Side-chain swaps in a minibinder for a tyrosine phosphatase domain

The target is a tyrosine specific protein phosphatases domain-containing protein.

Target sequence: MSKISPNYYQAHSPSKERLHDLRRLVEREGRSIPDDFDIDDIHWVTDRVGITDFEGCSEAVIRNYFTINVAGELDSSAQIQADIDPGSGKVQKELDTLIVLMHKALTDNDDTKVVVHCAMGMERSPLTVVWYLHKYHDKTIDEAYKMVQDARPAAVDRRDWIDL

Starting minibinder sequence: MKFTERERELLEAFRKFNKQSKRGLFLSDLSDEERDLYVQGAELLEEKARKIREENPDLSPKEAKEKVLEELQ

The two are predicted to dock like this:
């Protein structure tokens, strides 16, 4: 029987290098990431909709949450595999499909929790949750990003990837 | 039921897509047309379910959607 070392992802994780770069983006928005922030935690935007990074996906799967990967470069264990790629010209269509899946999962069973992840949980998965809140909870984009950033302070505003 | 041909097409596409998603789903396996049908079918289902609930306010949103899909058969 083979085991994957529990330290493999920490030793080879690009998230620490990219967190430094993305911290600068948060600072450009006039915000800072709290010292006790853990990028691998699942942060709940509502009681049933959460955001995490690649490493946090494993916890979401173990807990049997409805899991969505929005980073196509990742070999994720999430149930739904998608790709929010800002250079593709298809971000809007991917988002529109994803939020229908999210809405169906949440309305089919009142106990369902949905977790959306990308590599860092800072850009693509926050945008997905923002779009979901905008379409299904009547939030403006500003209101939705406020909710997301309150739950996950590292989230960066990427509305520039869609045409509003 | 009273579904137009187009409405039947949209609701059947919605049902088919949801069957495919139960085992896990790569969105790259769907054409742009399939995605459009899924989104439009979901919107149509919400519309039909809302109308049923106007006449049957004791139905939950989930129950109303199930009723619409049962009437498709």
């Amino acid at each position: 029987m083979s085991k994957i070392s529990p330290n493999y992802y920490q030793a080879h994780s690009p998230s620490k290098e990219r967190l430094h770069d993305l911290r600068r983006l948060v600072e450009r928005e006039g915000r800072s990431i709290p010292d006790d922030f853990d990028i691998d935690d699942i942060h709940w935007v509502t009681d049933r909709v959460g955001i995490t990074d690649f490493e946090g996906c494993s916890e979401a799967v173990i807990r049997n949450y409805f899991t969505i990967n929005v980073a196509g470069e990742l070999d994720s264990s999430a149930q739904i595999q998608a790709d929010i790629d800002p250079g593709s010209g298809k971000v809007q269509k991917e988002l529109d499909t994803l939020i229908v899946l999210m809405h169906k999962a949440l309305t089919d069973n009142d106990d369902t929790k949905v977790v959306v992840h990308c590599a860092m949980g800072m850009e693509r998965s926050p945008l997905t949750v923002v779009w979901y809140l905008h379409k299904y909870h009547d939030k403006t984009i500003d209101e939705a990003y406020k909710m997301v950033q309150d739950a996950r302070p590292a989230a960066v505003d990427r509305r520039d990837w869609i045409d509003l | 039921m009273k579904f137009t041909e187009r409405e039947r097409e949209l609701l059947e596409a919605f049902r088919k897509f949801n069957k495919q998603s139960k085992r896990g789903l790569f969105l790259s396996d769907l054409s742009d047309e399939e995605r459009d049908l899924y989104v439009q079918g979901a919107e149509l289902l919400e519309e039909k379910a809302r109308k049923i609930r106007e006449e049957n306010p004791d139905l939950s949103p989930k129950e109303a959607k199930e009723k619409v899909l049962e009437e498709l058969q």

All structures and effects described here come from a structure prediction model, and real binding may differ.

What happens with F26A/L27K in the binder's loop? F26 rests against target Q81, while L27 makes a backbone hydrogen bond with Q81 and nestles among target I80, A82, E94, T97 and L98. The variant is predicted to bind far more weakly than the parent sequence, meaning the best design so far, and is set aside. The model cannot place it with confidence. Putting a charge in a largely nonpolar pocket is a plausible cause, though the swaps are not separated.

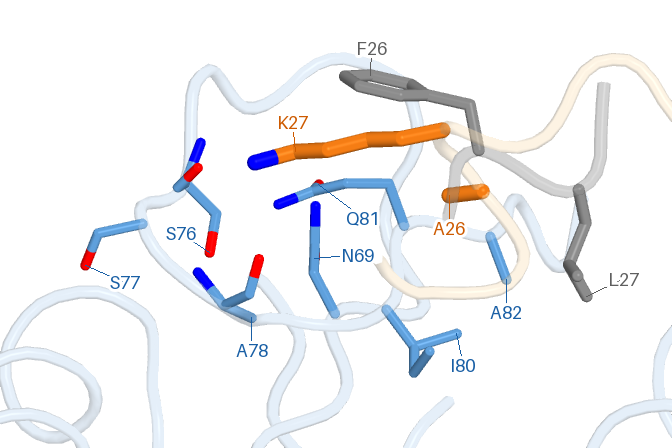
F26A/L27K is overlaid on the parent's pose near target I80, Q81 and A82, with old side chains gray, new ones orange and target residues blue. Dashes in these pictures mark polar contacts in a single prediction; the discussion ignores those that don't recur across predictions.

Does L25E change the picture? Binder L25, in the same loop, pairs its backbone with those of target Q79 and Q81. Predicted affinity decreases sharply, and the parent sequence stays. No reliable pose emerges. Glutamate can form the same backbone bonds, so the trouble probably lies in replacing a nonpolar side chain with a charged one.

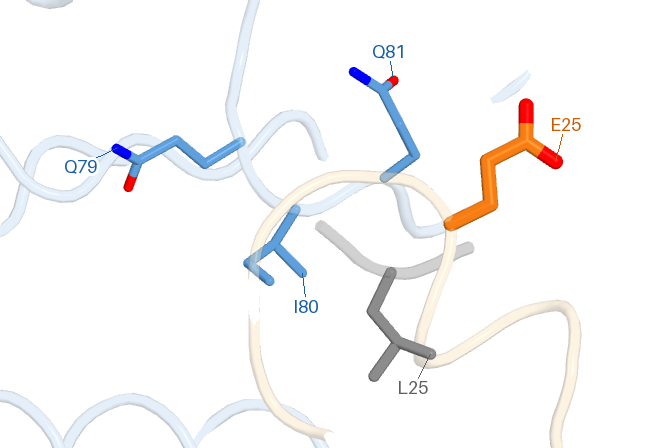
L25E is shown with target Q79, I80 and Q81.

What about R35I, in the binder's second helix? R35 lies along target K93 and forms a salt bridge with target E94. The swap is predicted to impair binding severely and is dropped. The binder's placement becomes uncertain. Short, branched isoleucine has neither the reach nor the charge to pair with E94, which may explain the loss.

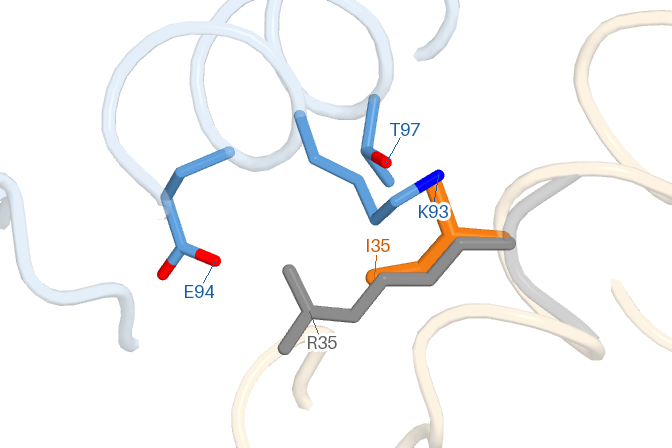
R35I is overlaid on the parent's pose beside target K93, E94 and T97.

How does V39L fare? Binder V39, a turn further along, touches target D96 and V100. Predicted binding is essentially unchanged, so valine stays. Leucine keeps the D96 contact but leaves V100, and binder D32 slips away from target K93. The larger side chain seems tolerated without adding anything.

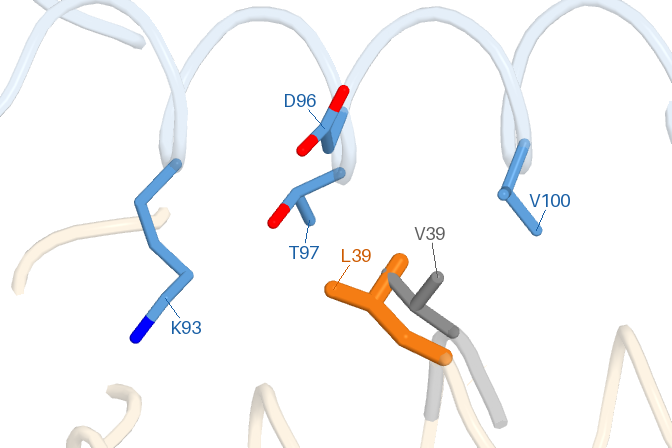
V39L is shown with target K93, D96, T97 and V100.

What does L25R do? The parent's leucine supplies the backbone pairing with target Q79 and Q81. This variant comes out far behind in the prediction and is discarded. As with glutamate, the model finds no dependable arrangement. Since both charges fare badly, the position probably needs nonpolar character.

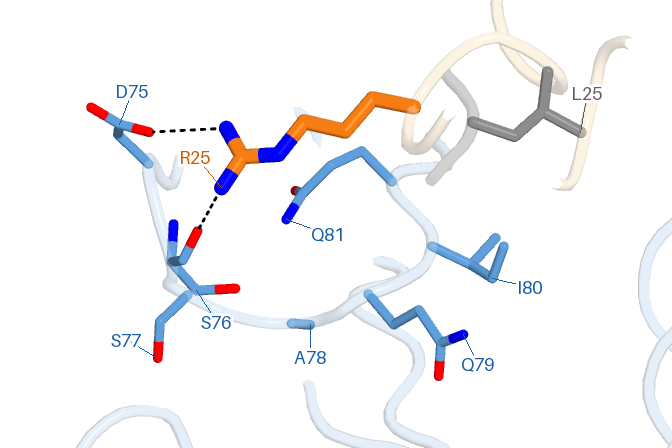
L25R is shown beside the target stretch from D75 to Q81.

Does E43K make a difference? E43, in the binder's second helix, has no lasting contact with the target in this parent sequence. The swap is predicted to weaken binding and is not kept. Lysine finds no partner either, so direct contacts do not explain the result. Target K135 is nearby and may prefer an acidic neighbor.

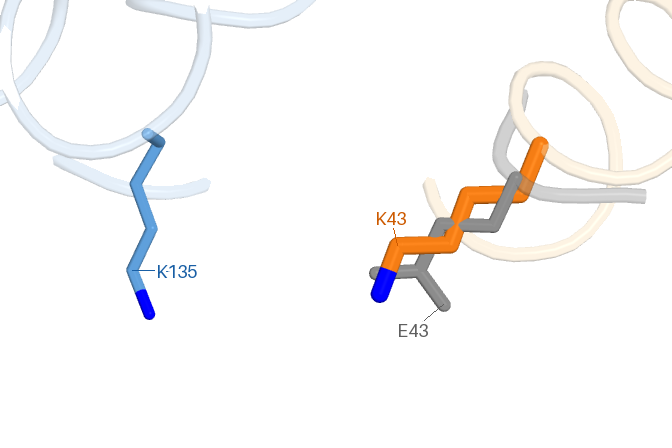
E43K is shown with target K135.

And L25F? Here an aromatic ring replaces the binder leucine whose backbone bonds to target Q79 and Q81. Predicted affinity decreases, though less than with the charged residues, and leucine remains. The backbone bonds survive, but binder L27 loses touch with target I80. The ring may be nonpolar enough for the site yet bulky enough to shift the loop.

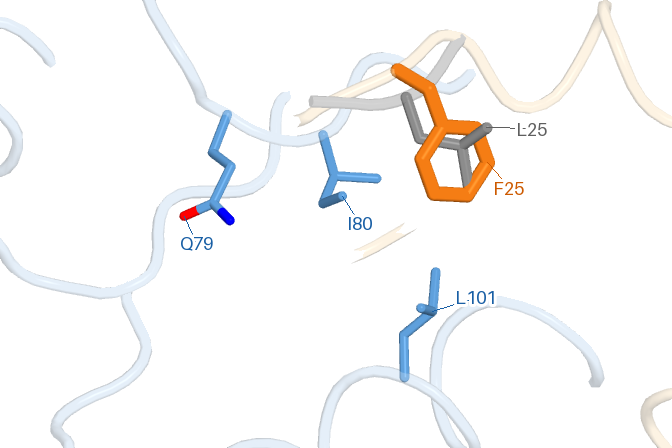
L25F is shown with target Q79, I80 and L101.

What follows from K22Q/R35K? K22, in the binder's first helix, only grazes target Q79, while R35 leans on target K93 and pairs with E94. The combination is predicted to strengthen binding greatly and becomes the parent sequence. Q22 still just brushes Q79, K35 keeps arginine's partners, and binder L27 loses its I80 contact. These contacts do not account for the gain, and neither swap can be credited alone.

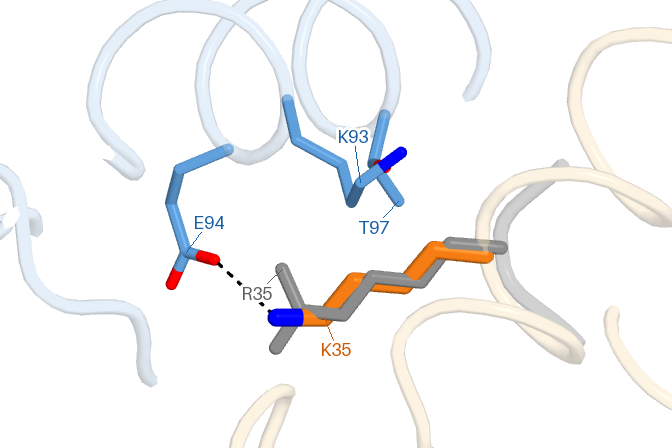
R35K is shown with target K93, E94 and T97.

How does the binder respond to F17Y/I52V? F17, in its first helix, sits against target L101, and I52, in its second, makes no consistent target contact. The prediction is about level with the parent sequence, which is retained. Y17 hardly reaches L101 and V52 stays out of contact, while binder L25 now meets L101. One nonpolar contact may be making up for another.

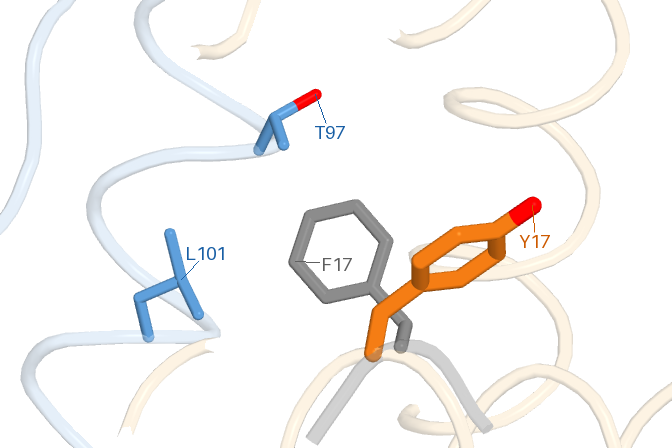
F17Y is shown with target T97 and L101.

What is the effect of E43W? In the current parent sequence, binder E43 forms a salt bridge with target K135. The variant comes out behind in the prediction and is left aside. Tryptophan loses the bridge and settles against nothing on the target. Together with E43K, this suggests that the negative charge is useful even though its pairing is not always seen.

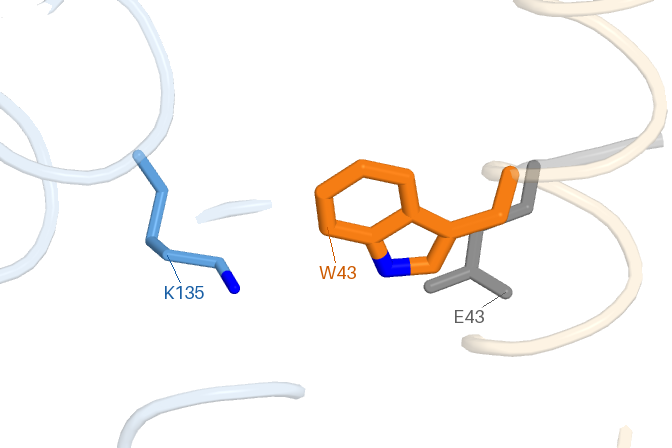
E43W is shown with target K135.

Where does D36W/A42N lead? In the binder's second helix, D36 forms a salt bridge with target K93 and A42 touches target V100. Predicted affinity decreases steeply, and neither swap is kept. W36 has no stable partner, and binder K35 comes away from K93, although binder D32 now bridges to that lysine. N42 keeps the V100 contact and adds a hydrogen bond to target Y136. Losing the acid at 36 or crowding a polar group against V100 could each be responsible.

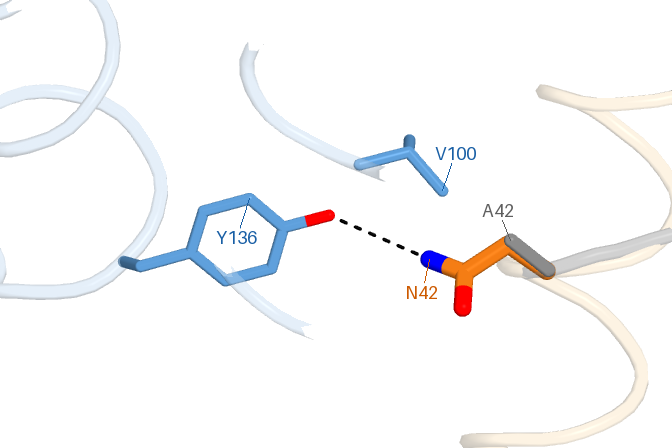
A42N is shown with target V100 and Y136.

What happens with D32Y? Binder D32, early in the second helix, forms a salt bridge with target K90 and rests against K93. The swap is predicted to impair binding heavily, so aspartate stays. Tyrosine still touches K93, but the K90 bridge is gone. This lysine-rich patch appears to need a complementary charge, which a neutral ring cannot offer.

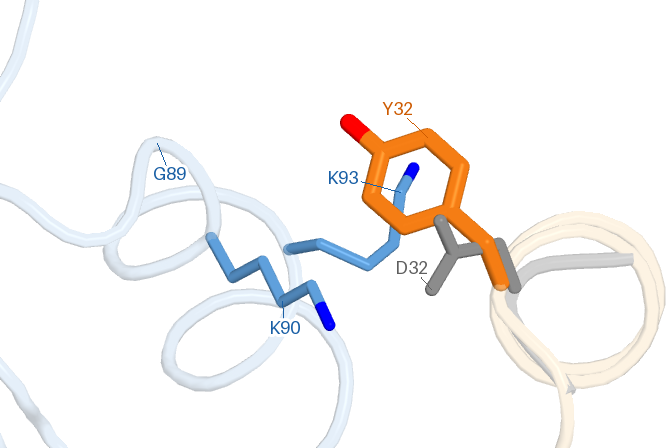
D32Y is shown with target G89, K90 and K93.

Does S21A matter? S21, in the binder's first helix, hydrogen-bonds through its backbone to target Q79. The swap is predicted to improve binding and joins the parent sequence. Alanine keeps that bond, and the backbone of binder Q22 now bonds to Q79 too. Alanine favors helices more than serine does, so it may steady this segment, and its methyl group may suit nearby target I80 and L101.

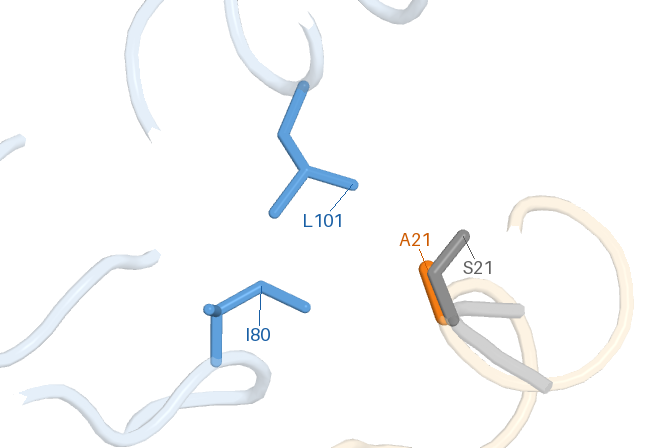
S21A is shown with target I80 and L101.

What does L27S bring? Binder L27 bonds to the backbone of target Q81 and fills the space among A82, E94, T97 and L98. Predicted binding weakens greatly, and leucine is retained. Serine trades all of this for a hydrogen bond to E94. Binder F14, F17 and A21 also lose their contacts, while binder F26 meets target L101 and binder K35 and Y38 meet T97. Leucine probably anchors the loop, and the binder shifts without it.

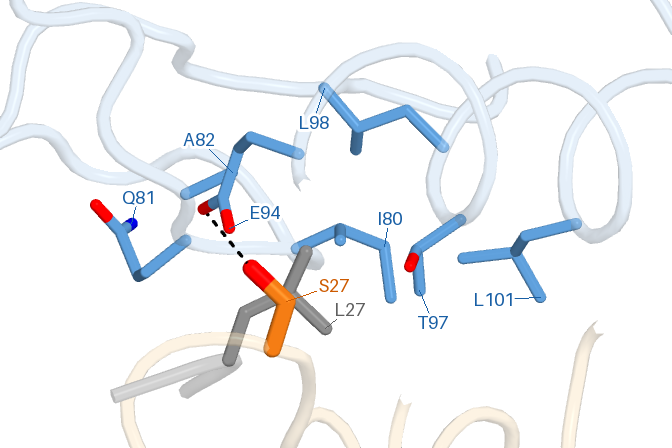
L27S is shown with target I80, Q81, A82, E94, T97, L98 and L101.

How does K35E compare? Binder K35 runs alongside target K93 and forms a salt bridge with E94. Predicted affinity decreases, so the parent sequence stands. Glutamate still touches K93 and gains contact with target T97, including a hydrogen bond, but it puts a negative charge close to E94. Repulsion likely outweighs the new bond. With R35I, this points to a long, positive side chain here.

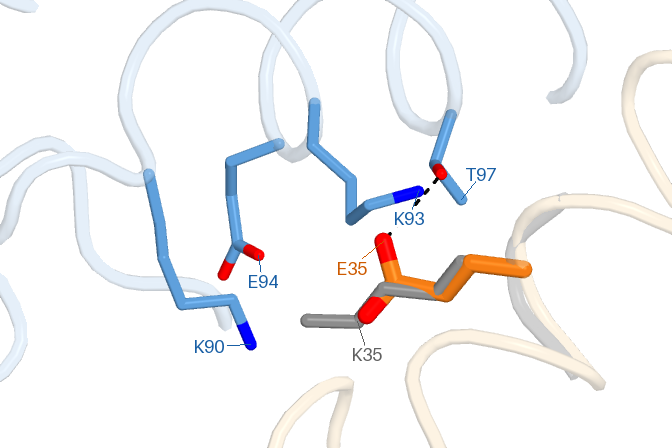
K35E is shown with target K90, K93, E94 and T97.

What comes of L25F/D36E? Binder L25 pairs with the target backbone at Q79 and Q81, and binder D36 bridges to target K93. The variant falls far behind in the prediction and is not carried forward. Both interactions persist, and there are additions: F25 touches target I80, binder Y38 reaches T97, and binder E43 bridges to K135. The contacts therefore do not explain the drop. L25F was unfavorable alone in an earlier parent, but the share due to D36E is unknown.

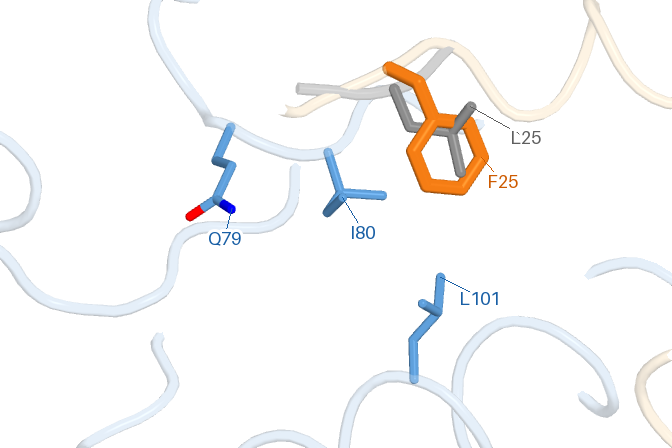
L25F is shown with target Q79, I80 and L101.

What about F26H? This binder loop residue lies against target Q81. The variant comes out ahead in the prediction and becomes the parent sequence. Histidine keeps the Q81 contact, while binder Y38 gains target T97 and binder F17 lets go of L101. A smaller, more polar ring may be a better neighbor for glutamine, although no new hydrogen bond appears.

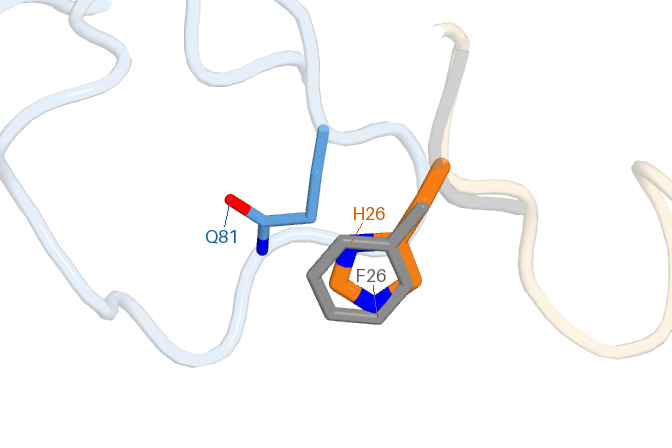
F26H is shown with target Q81.

How does H26N perform? It replaces the binder histidine resting on target Q81 with an amide. Predicted affinity holds about steady, and histidine is kept. Asparagine makes the same contact, which suggests that a modest polar side chain suffices and a ring is optional.

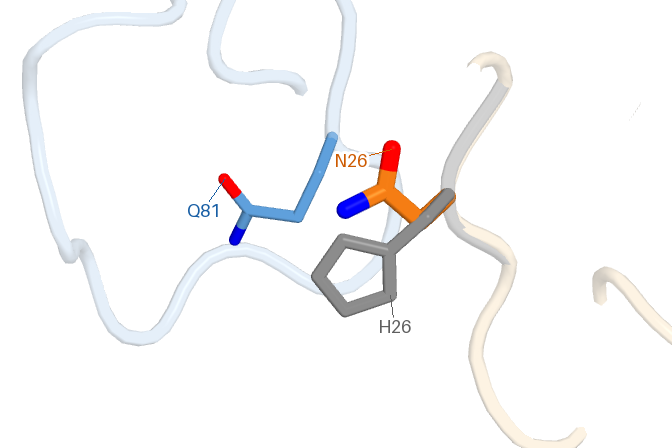
H26N is shown with target Q81.

What does Y38F do? Y38, in the binder's second helix, covers target T97, V100 and L101. Removing its hydroxyl is predicted to weaken binding, so tyrosine remains. Phenylalanine touches the same residues, leaving the loss unexplained by contacts. The hydroxyl may help position the ring or support the binder's own fold.

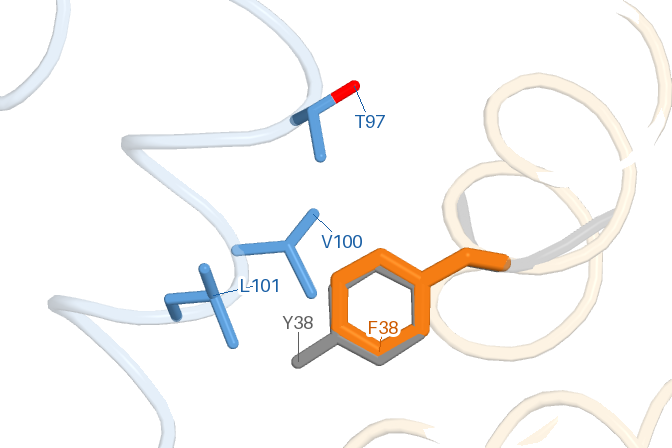
Y38F is shown with target T97, V100 and L101.

The best design overall carries S21A/K22Q/F26H/R35K. It comes out far ahead of the starting design in the prediction, and its interface is modelled with confidence.

Final minibinder sequence: MKFTERERELLEAFRKFNKQAQRGLHLSDLSDEEKDLYVQGAELLEEKARKIREENPDLSPKEAKEKVLEELQ

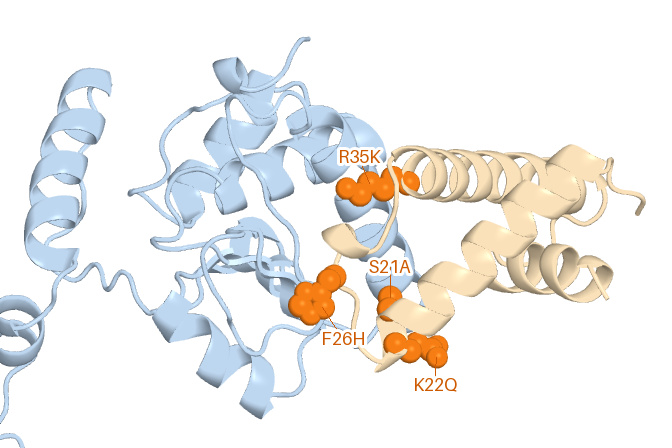
The whole final complex is shown with the target pale blue, the binder pale orange and the side chains that differ from the start as orange spheres.

For this target, the predictions favor a binder loop that pairs its backbone with target Q79 and Q81, with leucine at both 25 and 27. Charged or aromatic replacements at 25 are disfavored, as is shrinking 27 to a polar residue. Between them, position 26 does well with histidine or asparagine, and just before the loop alanine is preferred to serine at 21.

Along the binder's second helix, the predictions favor matched charges: aspartate at 32 and 36 for target K90 and K93, a long positive residue at 35 for target E94, and glutamate at 43 near target K135. Lysine at 35 and glutamine at 22 are supported only as a pair, and the evidence for 36 also comes from combined swaps. Tyrosine at 38 suits target T97, V100 and L101, while 39 accepts valine or leucine. Binder F14 and N18 against target K104, E46 against H103 and K62 against D108 extend the modelled interface but are untested. The main things to avoid in these predictions are disturbing the loop's leucines, reversing the helix's charges and trading its salt bridges for nonpolar bulk.